Biochemist: How does a nanobody grip a patch where greasy side chains lie among carboxylates and exposed backbone? That is the problem on our target, nicotinamide-nucleotide amidase from Pseudomonadota.

The target sequence is: MKHIANEHAVALSHFLMDHHLVMSTAESCTGGMVASALTDLAGSSAWFDRGFVTYSNEAKCDSLGVAMDLIQTHGAVSEEVARAMAIGTITHSKADIALSISGVAGPTGGSLEKPVGFVCFGWAWKQNGVIHSQTQAVKLLGTDITITESTRHIVRLLARDHALKELLVFLKN

The starting nanobody is: QLQLVESGGGLVQAGGSMRLSCAASRNVDDYMVGWHRQAPGKQRELVAKILVDYIKYADSVKGRFTISRDNTKNTVYLQMNSLKVEDTAVYYCAAYLFRLREDYWGQGTQVTVSS

Co-folded model of the target and the binder:
Amino acid sequence: MKHIANEHAVALSHFLMDHHLVMSTAESCTGGMVASALTDLAGSSAWFDRGFVTYSNEAKCDSLGVAMDLIQTHGAVSEEVARAMAIGTITHSKADIALSISGVAGPTGGSLEKPVGFVCFGWAWKQNGVIHSQTQAVKLLGTDITITESTRHIVRLLARDHALKELLVFLKN
Amino acid sequence: QLQLVESGGGLVQAGGSMRLSCAASRNVDDYMVGWHRQAPGKQRELVAKILVDYIKYADSVKGRFTISRDNTKNTVYLQMNSLKVEDTAVYYCAAYLFRLREDYWGQGTQVTVSS
């Protein structure tokens, strides 16, 4: 069976190659699925530096320099922590461009304010020595959630695609 | 240190063809490799570049020029067809390493298209 490359990763890779940019990732709930989609592309070793899988709070601190106080104040699933993860990815790698993902994949761990499918995204880019960033908090499953055995995987797939798609939107603007 | 050596330039009549070669001193799979040209009195401009199967051409050469590579010889080629007097320039091979933000340049080869 022929493997089909992720369309968002392909489009992003063309932008990176056209502009001579290097990318790194930081992933929590997606467990490396973004890095996998990027490295699935031939030639990615030229423009993809590294992926961080920071699955614990301690890993976010140790690998990306995220302050534990920030995590304790806002929670690991927050725009504040996603921003710090994306910026930390820039400062702890060779990347010009970074994305980060922290979210509630389920089936457990949701709350009223942060239900299953609530995912925070960070994007950061370095330009002329200055680091810029954007964040989003998104309810990927909407507001009426029926949790099944597939929910965790579906949230992770949706998060992967959203992170890649929106990064390209930001870079083109 | 990566070294690039261009060859294949010379004199050709308008409408003719020519193939340039860029031999690299080592493997360049991780480099964006390309051809640039500089006509007298003009700034250097990109002609074509290649990374694996990603290829980009300048608009002025699309349909006439083809970039390709032979990884077994660490060599990148520029096939130039339907040459015009305006294609007269010194052609340079360049390789760019993204992670170190470094480029490497050959010394150039002259291409002269006569009418």

Structural biologist: Its CDR loops cover the target's Met17, His20, Ala46 and Trp47, and set positive charges against the target's Asp18 and Asp96. Numbering runs sequentially along each chain, without an antibody scheme. Every structure and binding change we discuss is a computer prediction, not a measurement.

Biochemist: The first candidate changes binder Phe98 to Ile. What happens?

Structural biologist: Phe98, in CDR3, rests against target Met17, His20, Ala46 and Trp47. With isoleucine, computed binding is about level, so the start remains the working design. Ile98 touches target His20 and Leu21, binder Arg99 gains a backbone-to-backbone hydrogen bond with target Ala46, and binder Val52 leaves target Gly43. The gains and losses may cancel.

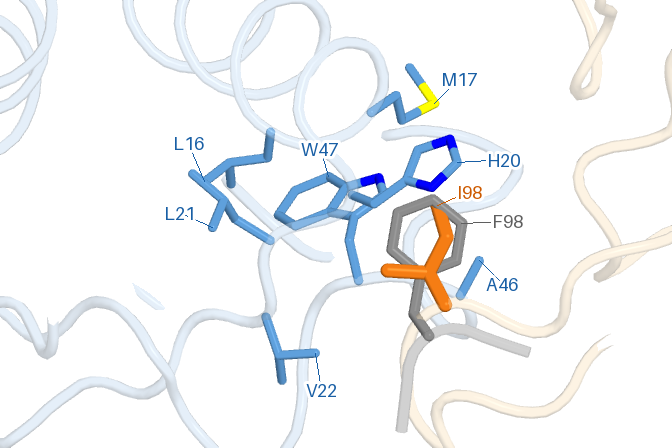
Binder Phe98 (gray) to Ile (orange), with target residues including Met17, His20, Leu21 and Trp47 in blue. Throughout, dashed lines are the polar contacts of just the one model drawn; the discussion ignores those that don't recur across predictions.

Biochemist: What about Lys49 to Arg with Val52 to Leu, in CDR2?

Structural biologist: Lys49 hydrogen-bonds to target His20, and Val52 lies against target Ala42 and Gly43. The pair ranks far worse, and no reliable bound arrangement emerges. Both replacements are larger, so crowding is possible, but either could be responsible.

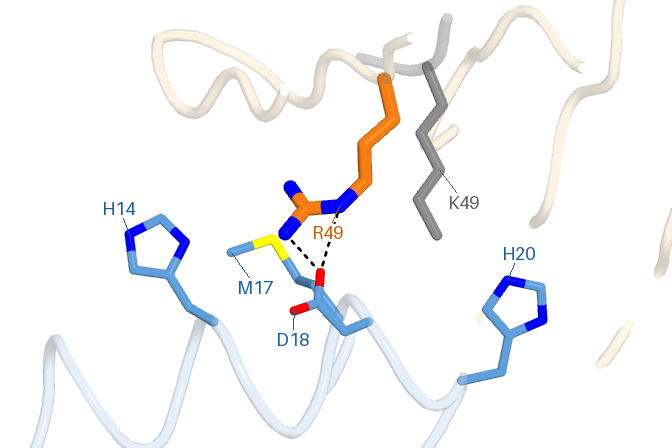
Binder Lys49 to Arg, beside target His14, Met17, Asp18 and His20.

Biochemist: And binder Val52 to Ala with Leu97 to Asp?

Structural biologist: Val52 meets that same target loop, while Leu97 in CDR3 has no lasting contact. Computed binding goes up, and this becomes the working design. Ala52 touches only target Ala42, and Asp97 finds no steady partner. Binder Asp30 gains contact with target Ala46, while binder Lys49 loses its hydrogen bond to target His20. A smaller residue may let CDR2 settle better, though the two changes cannot be separated.

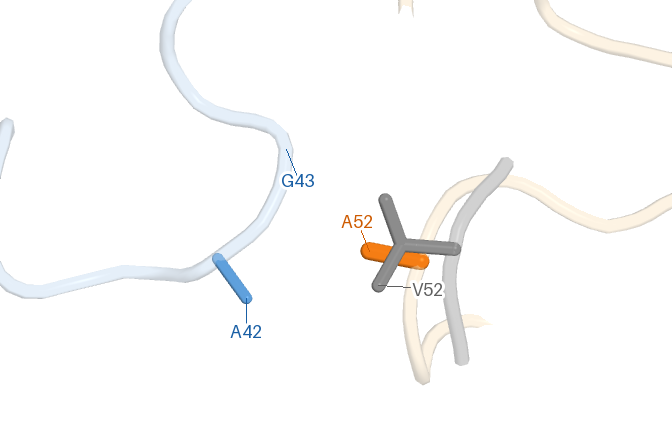
Binder Val52 to Ala, next to target Ala42 and Gly43.

Biochemist: Suppose we change binder Ala52 to Lys and Arg99 to Ser.

Structural biologist: Ala52 touches target Ala42. Arg99, in CDR3, hydrogen-bonds to the target backbone at Ser45 and Phe48 and forms a salt bridge with target Asp49. This candidate is expected to be a much weaker binder, and its placement is uncertain. Serine lacks arginine's reach and charge, and lysine may be too long for position 52.

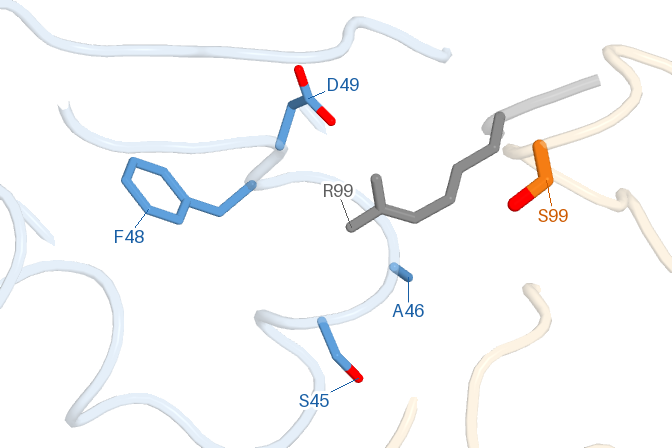
Binder Arg99 to Ser, overlaid on the earlier pose, with target Ser45, Phe48 and Asp49.

Biochemist: How about binder Asp30 to Ile with Asp103 to Thr?

Structural biologist: Asp30, in CDR1, lies against target Ser45 and Ala46 and hydrogen-bonds to the serine. Asp103, in CDR3, has no regular target partner. The pair is expected to enhance affinity, and both changes join the working design. Ile30 only grazes those two residues, and Thr103 makes no steady contact, so the contacts do not explain the gain.

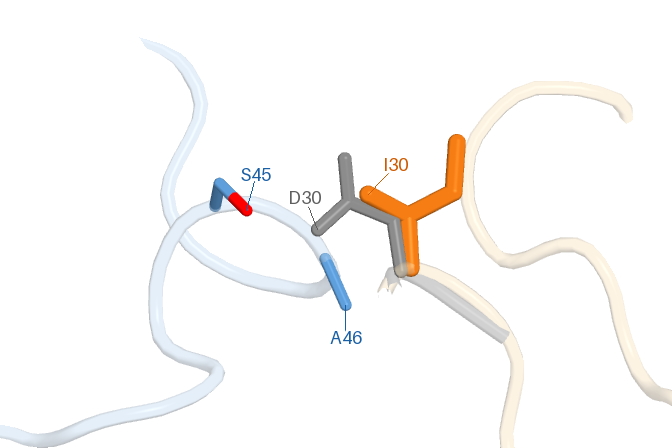
Binder Asp30 to Ile, near target Ser45 and Ala46.

Biochemist: What comes of binder Tyr96 to Pro with Phe98 to Lys?

Structural biologist: Both sit in CDR3, where Tyr96 rests on target His20 and Phe98 covers target Met17, His20, Ala46 and Trp47. The pair is computed to be highly unfavorable, and no bound position can be assigned with confidence. Proline may distort the loop, and lysine would bring a charge to a largely hydrophobic patch. Either could account for the drop.

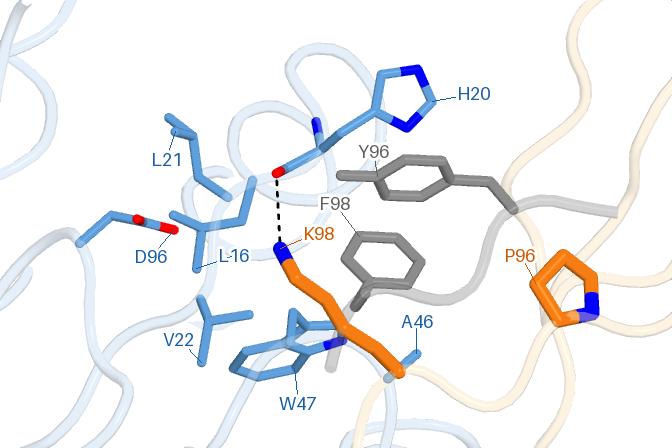
Binder Phe98 to Lys and Tyr96 to Pro, with target His20, Val22, Ala46 and Trp47.

Biochemist: What if binder Ile30 goes back to Asp, along with Arg101 to Tyr?

Structural biologist: Ile30 has just its light contacts with target Ser45 and Ala46, whereas Arg101 in CDR3 hydrogen-bonds to the backbone of target Lys94 and pairs with target Asp96. Computed binding goes down sharply, leaving no trustworthy pose. Earlier designs dock with Asp30, so I suspect the loss of arginine's charge, although that change is not isolated.

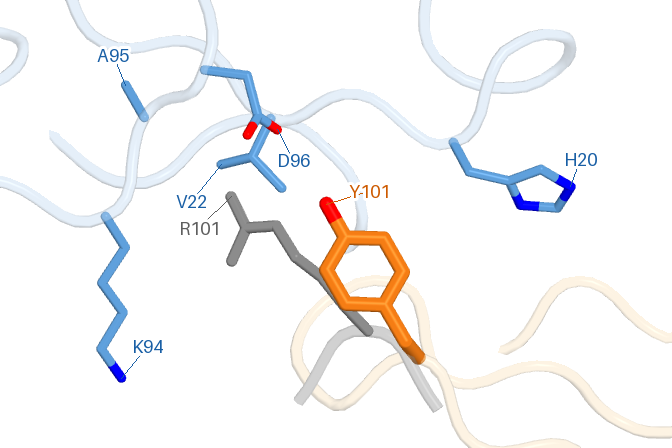
Binder Arg101 to Tyr, near target His20, Val22, Lys94 and Asp96.

Biochemist: What does binder Met32 to Leu do alone?

Structural biologist: Met32, in CDR1, leans on target Met17. The change is computed to be favorable and enters the working design. Leu32 only brushes target Met17 and His20. Perhaps a shorter, less flexible hydrophobic side chain fits there at less cost.

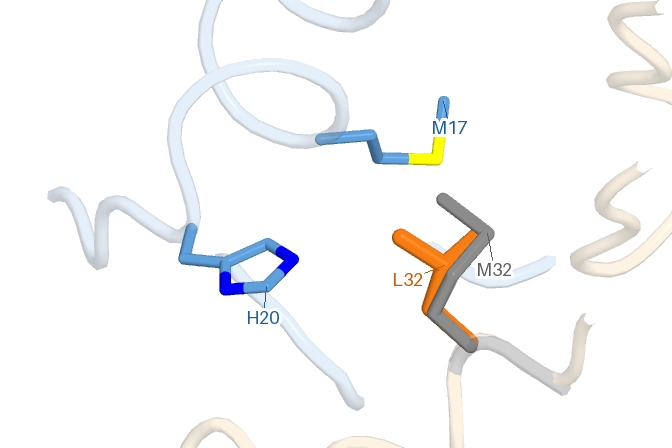
Binder Met32 to Leu, facing target Met17 and His20.

Biochemist: Then take Tyr31 to Leu with Leu32 to Trp, both in CDR1.

Structural biologist: Tyr31 has no persistent target contact, and Leu32 skims target Met17 and His20. This candidate ranks far worse. Leu31 also lacks a partner, while Trp32 presses on target Met17 and hydrogen-bonds to its backbone. Binder Leu51, however, loses contact with target Gly43. The bulky ring may shift the neighboring loop, which would outweigh its own new contacts.

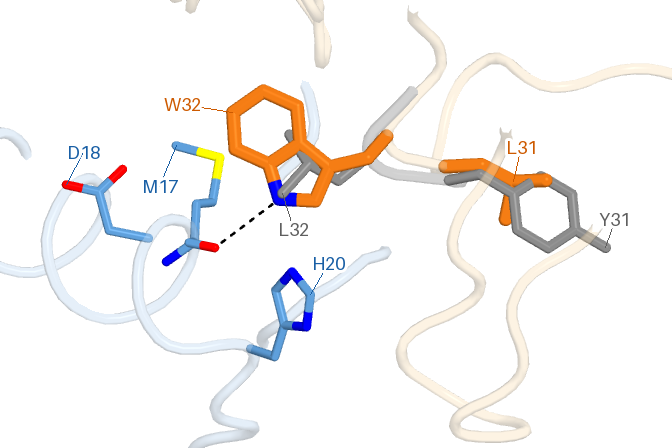
Binder Leu32 to Trp and Tyr31 to Leu, with target Met17, Asp18 and His20.

Biochemist: How does binder Lys49 to Leu with Phe98 to Met fare?

Structural biologist: Lys49 now forms a salt bridge with target Asp18, and Phe98 nestles among target Met17, His20, Val22, Ala46 and Trp47. These changes are expected to reduce affinity greatly, and the complex is poorly defined. Leucine cannot keep the salt bridge, and flexible methionine may fill the ring's space badly.

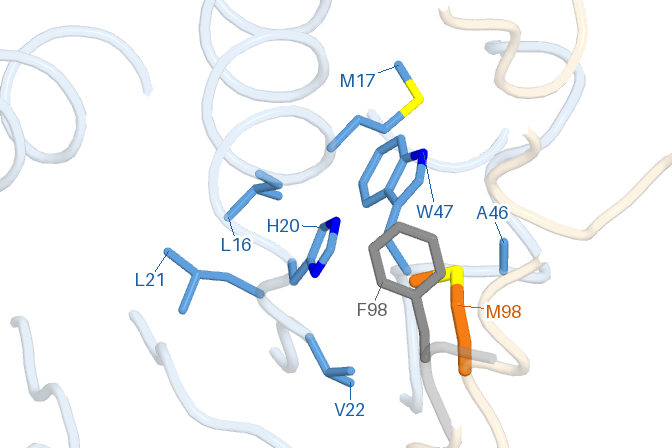
Binder Phe98 to Met, overlaid on the earlier pose, among target Met17, His20, Val22 and Trp47.

Biochemist: And binder Leu32 to Tyr with Lys56 to Glu?

Structural biologist: Leu32 lightly touches target Met17 and His20, and Lys56 in CDR2 pairs with target Asp18. The combination is computed to be strongly unfavorable, with no dependable geometry. Glutamate probably repels the aspartate, and tyrosine may add crowding.

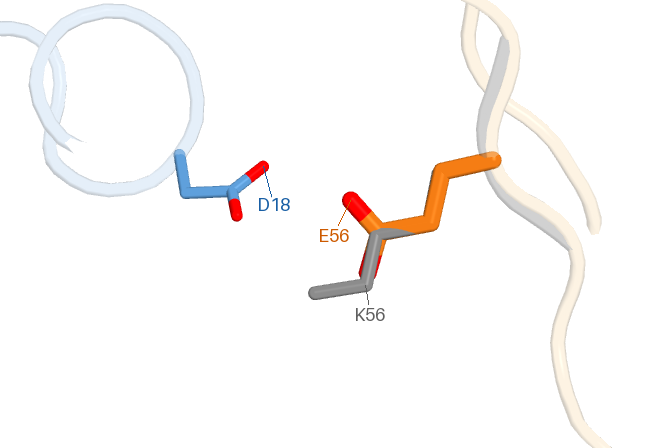
Binder Lys56 to Glu, overlaid on the earlier pose, opposite target Asp18.

Biochemist: What of Phe98 to Leu with Arg101 to His, in CDR3?

Structural biologist: Phe98 occupies the patch around target Met17 and Trp47, and Arg101 holds target Lys94 and Asp96. Computed binding goes down steeply, and the nanobody has no clear placement. Histidine is shorter than arginine and mostly neutral. Since isoleucine is tolerated at 98 in the starting design, the lost arginine seems the likelier cause.

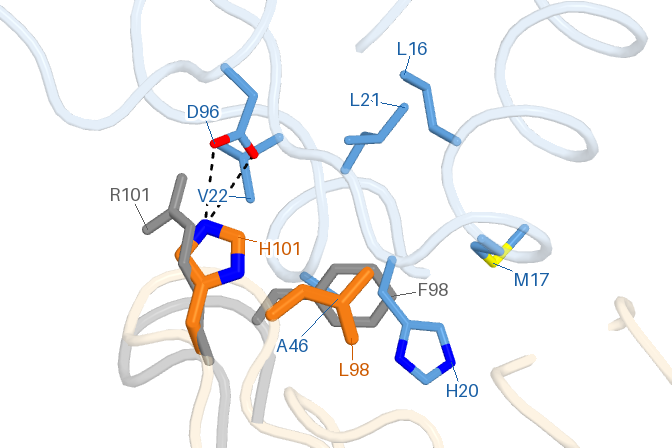
Binder Phe98 to Leu and Arg101 to His, with target Met17, His20, Val22 and Asp96.

Biochemist: What about binder Tyr96 to Glu by itself?

Structural biologist: Tyr96 lies against target His20. The glutamate version is expected to be a far weaker binder, with no convincing pose. This single change shows that the position matters, probably because a carboxylate cannot replace the ring's broad contact.

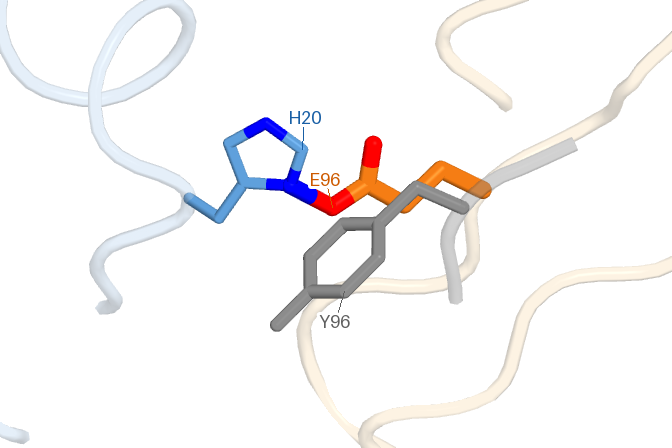
Binder Tyr96 to Glu, beside target His20.

Biochemist: And binder Lys56 to Arg?

Structural biologist: Lys56 shares target Asp18 with binder Lys49. Arginine ranks worse. Arg56 keeps its own salt bridge, but Lys49's disappears, suggesting that the larger group makes the carboxylate harder to share.

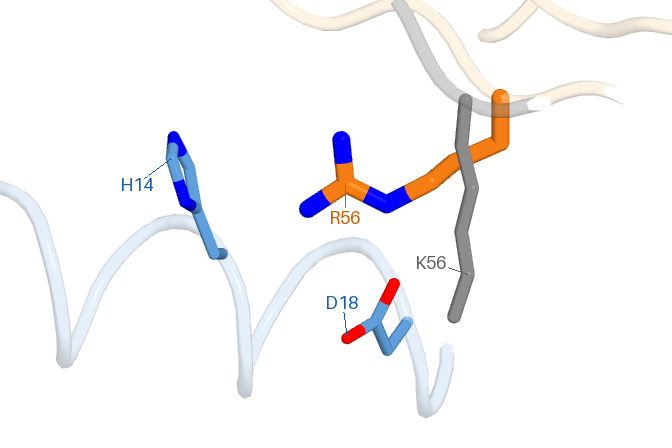
Binder Lys56 to Arg, near target His14 and Asp18.

Biochemist: What happens with Ile30 to Phe and Leu32 to Tyr, in CDR1?

Structural biologist: Ile30 grazes target Ser45 and Ala46, as Leu32 does target Met17 and His20. The pair is expected to reduce affinity substantially. Phe30 settles against target Ser45 and Tyr32 against target Met17, but binder Lys49 loses target Asp18 and binder Leu51 loses target Gly43. Again, bulk in CDR1 seems to disturb CDR2.

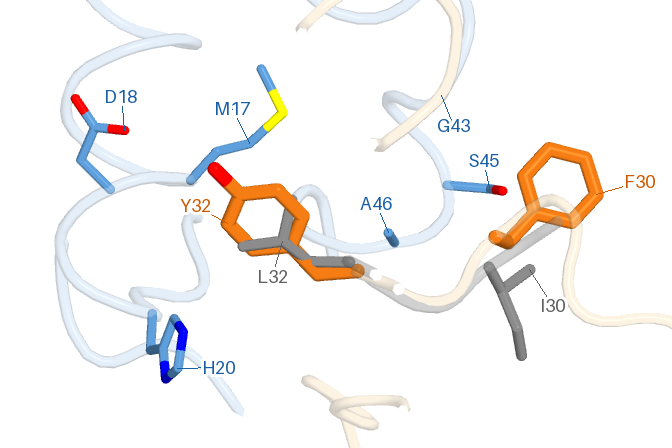
Binder Leu32 to Tyr and Ile30 to Phe, with target Met17, Asp18, Gly43 and Ser45.

Biochemist: Which design comes out best overall?

Structural biologist: The one carrying Asp30 to Ile, Met32 to Leu, Val52 to Ala, Leu97 to Asp and Asp103 to Thr. It ranks far better than the start, and its interface is predicted with confidence.

Its sequence is: QLQLVESGGGLVQAGGSMRLSCAASRNVDIYLVGWHRQAPGKQRELVAKILADYIKYADSVKGRFTISRDNTKNTVYLQMNSLKVEDTAVYYCAAYDFRLRETYWGQGTQVTVSS

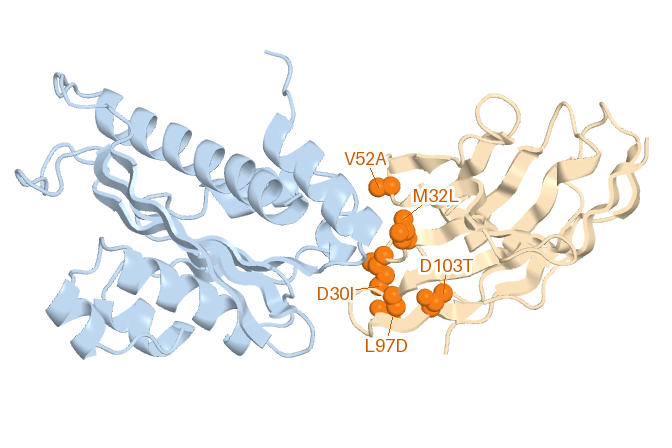
The final complex, with the target pale blue, the binder pale orange and side chains that differ from the start as orange spheres.

Biochemist: So what does this target want from a binder?

Structural biologist: The predictions favor a hydrophobic center ringed by positive charges. Binder Phe98 covers the patch around target Met17 and Trp47, though isoleucine does about as well in the starting design. Binder Tyr96 meets target His20, binder Leu51 meets target Met17 and Gly43, and binder Tyr54 lies along the target helix, hydrogen-bonding to its Asp18. Around these, binder Lys49 and Lys56 share that aspartate, while binder Arg99 and Arg101 reach target backbone and target Asp49 and Asp96, respectively.

They also favor modest size, with leucine at binder position 32 and, less certainly, alanine at 52. They disfavor large rings at 32, charge at 96 or 98, replacing either CDR3 arginine, and even arginine for lysine at 56. Much of that rests on paired changes, so the firmest lessons are leucine over methionine at 32, lysine over arginine at 56 and tyrosine over glutamate at 96.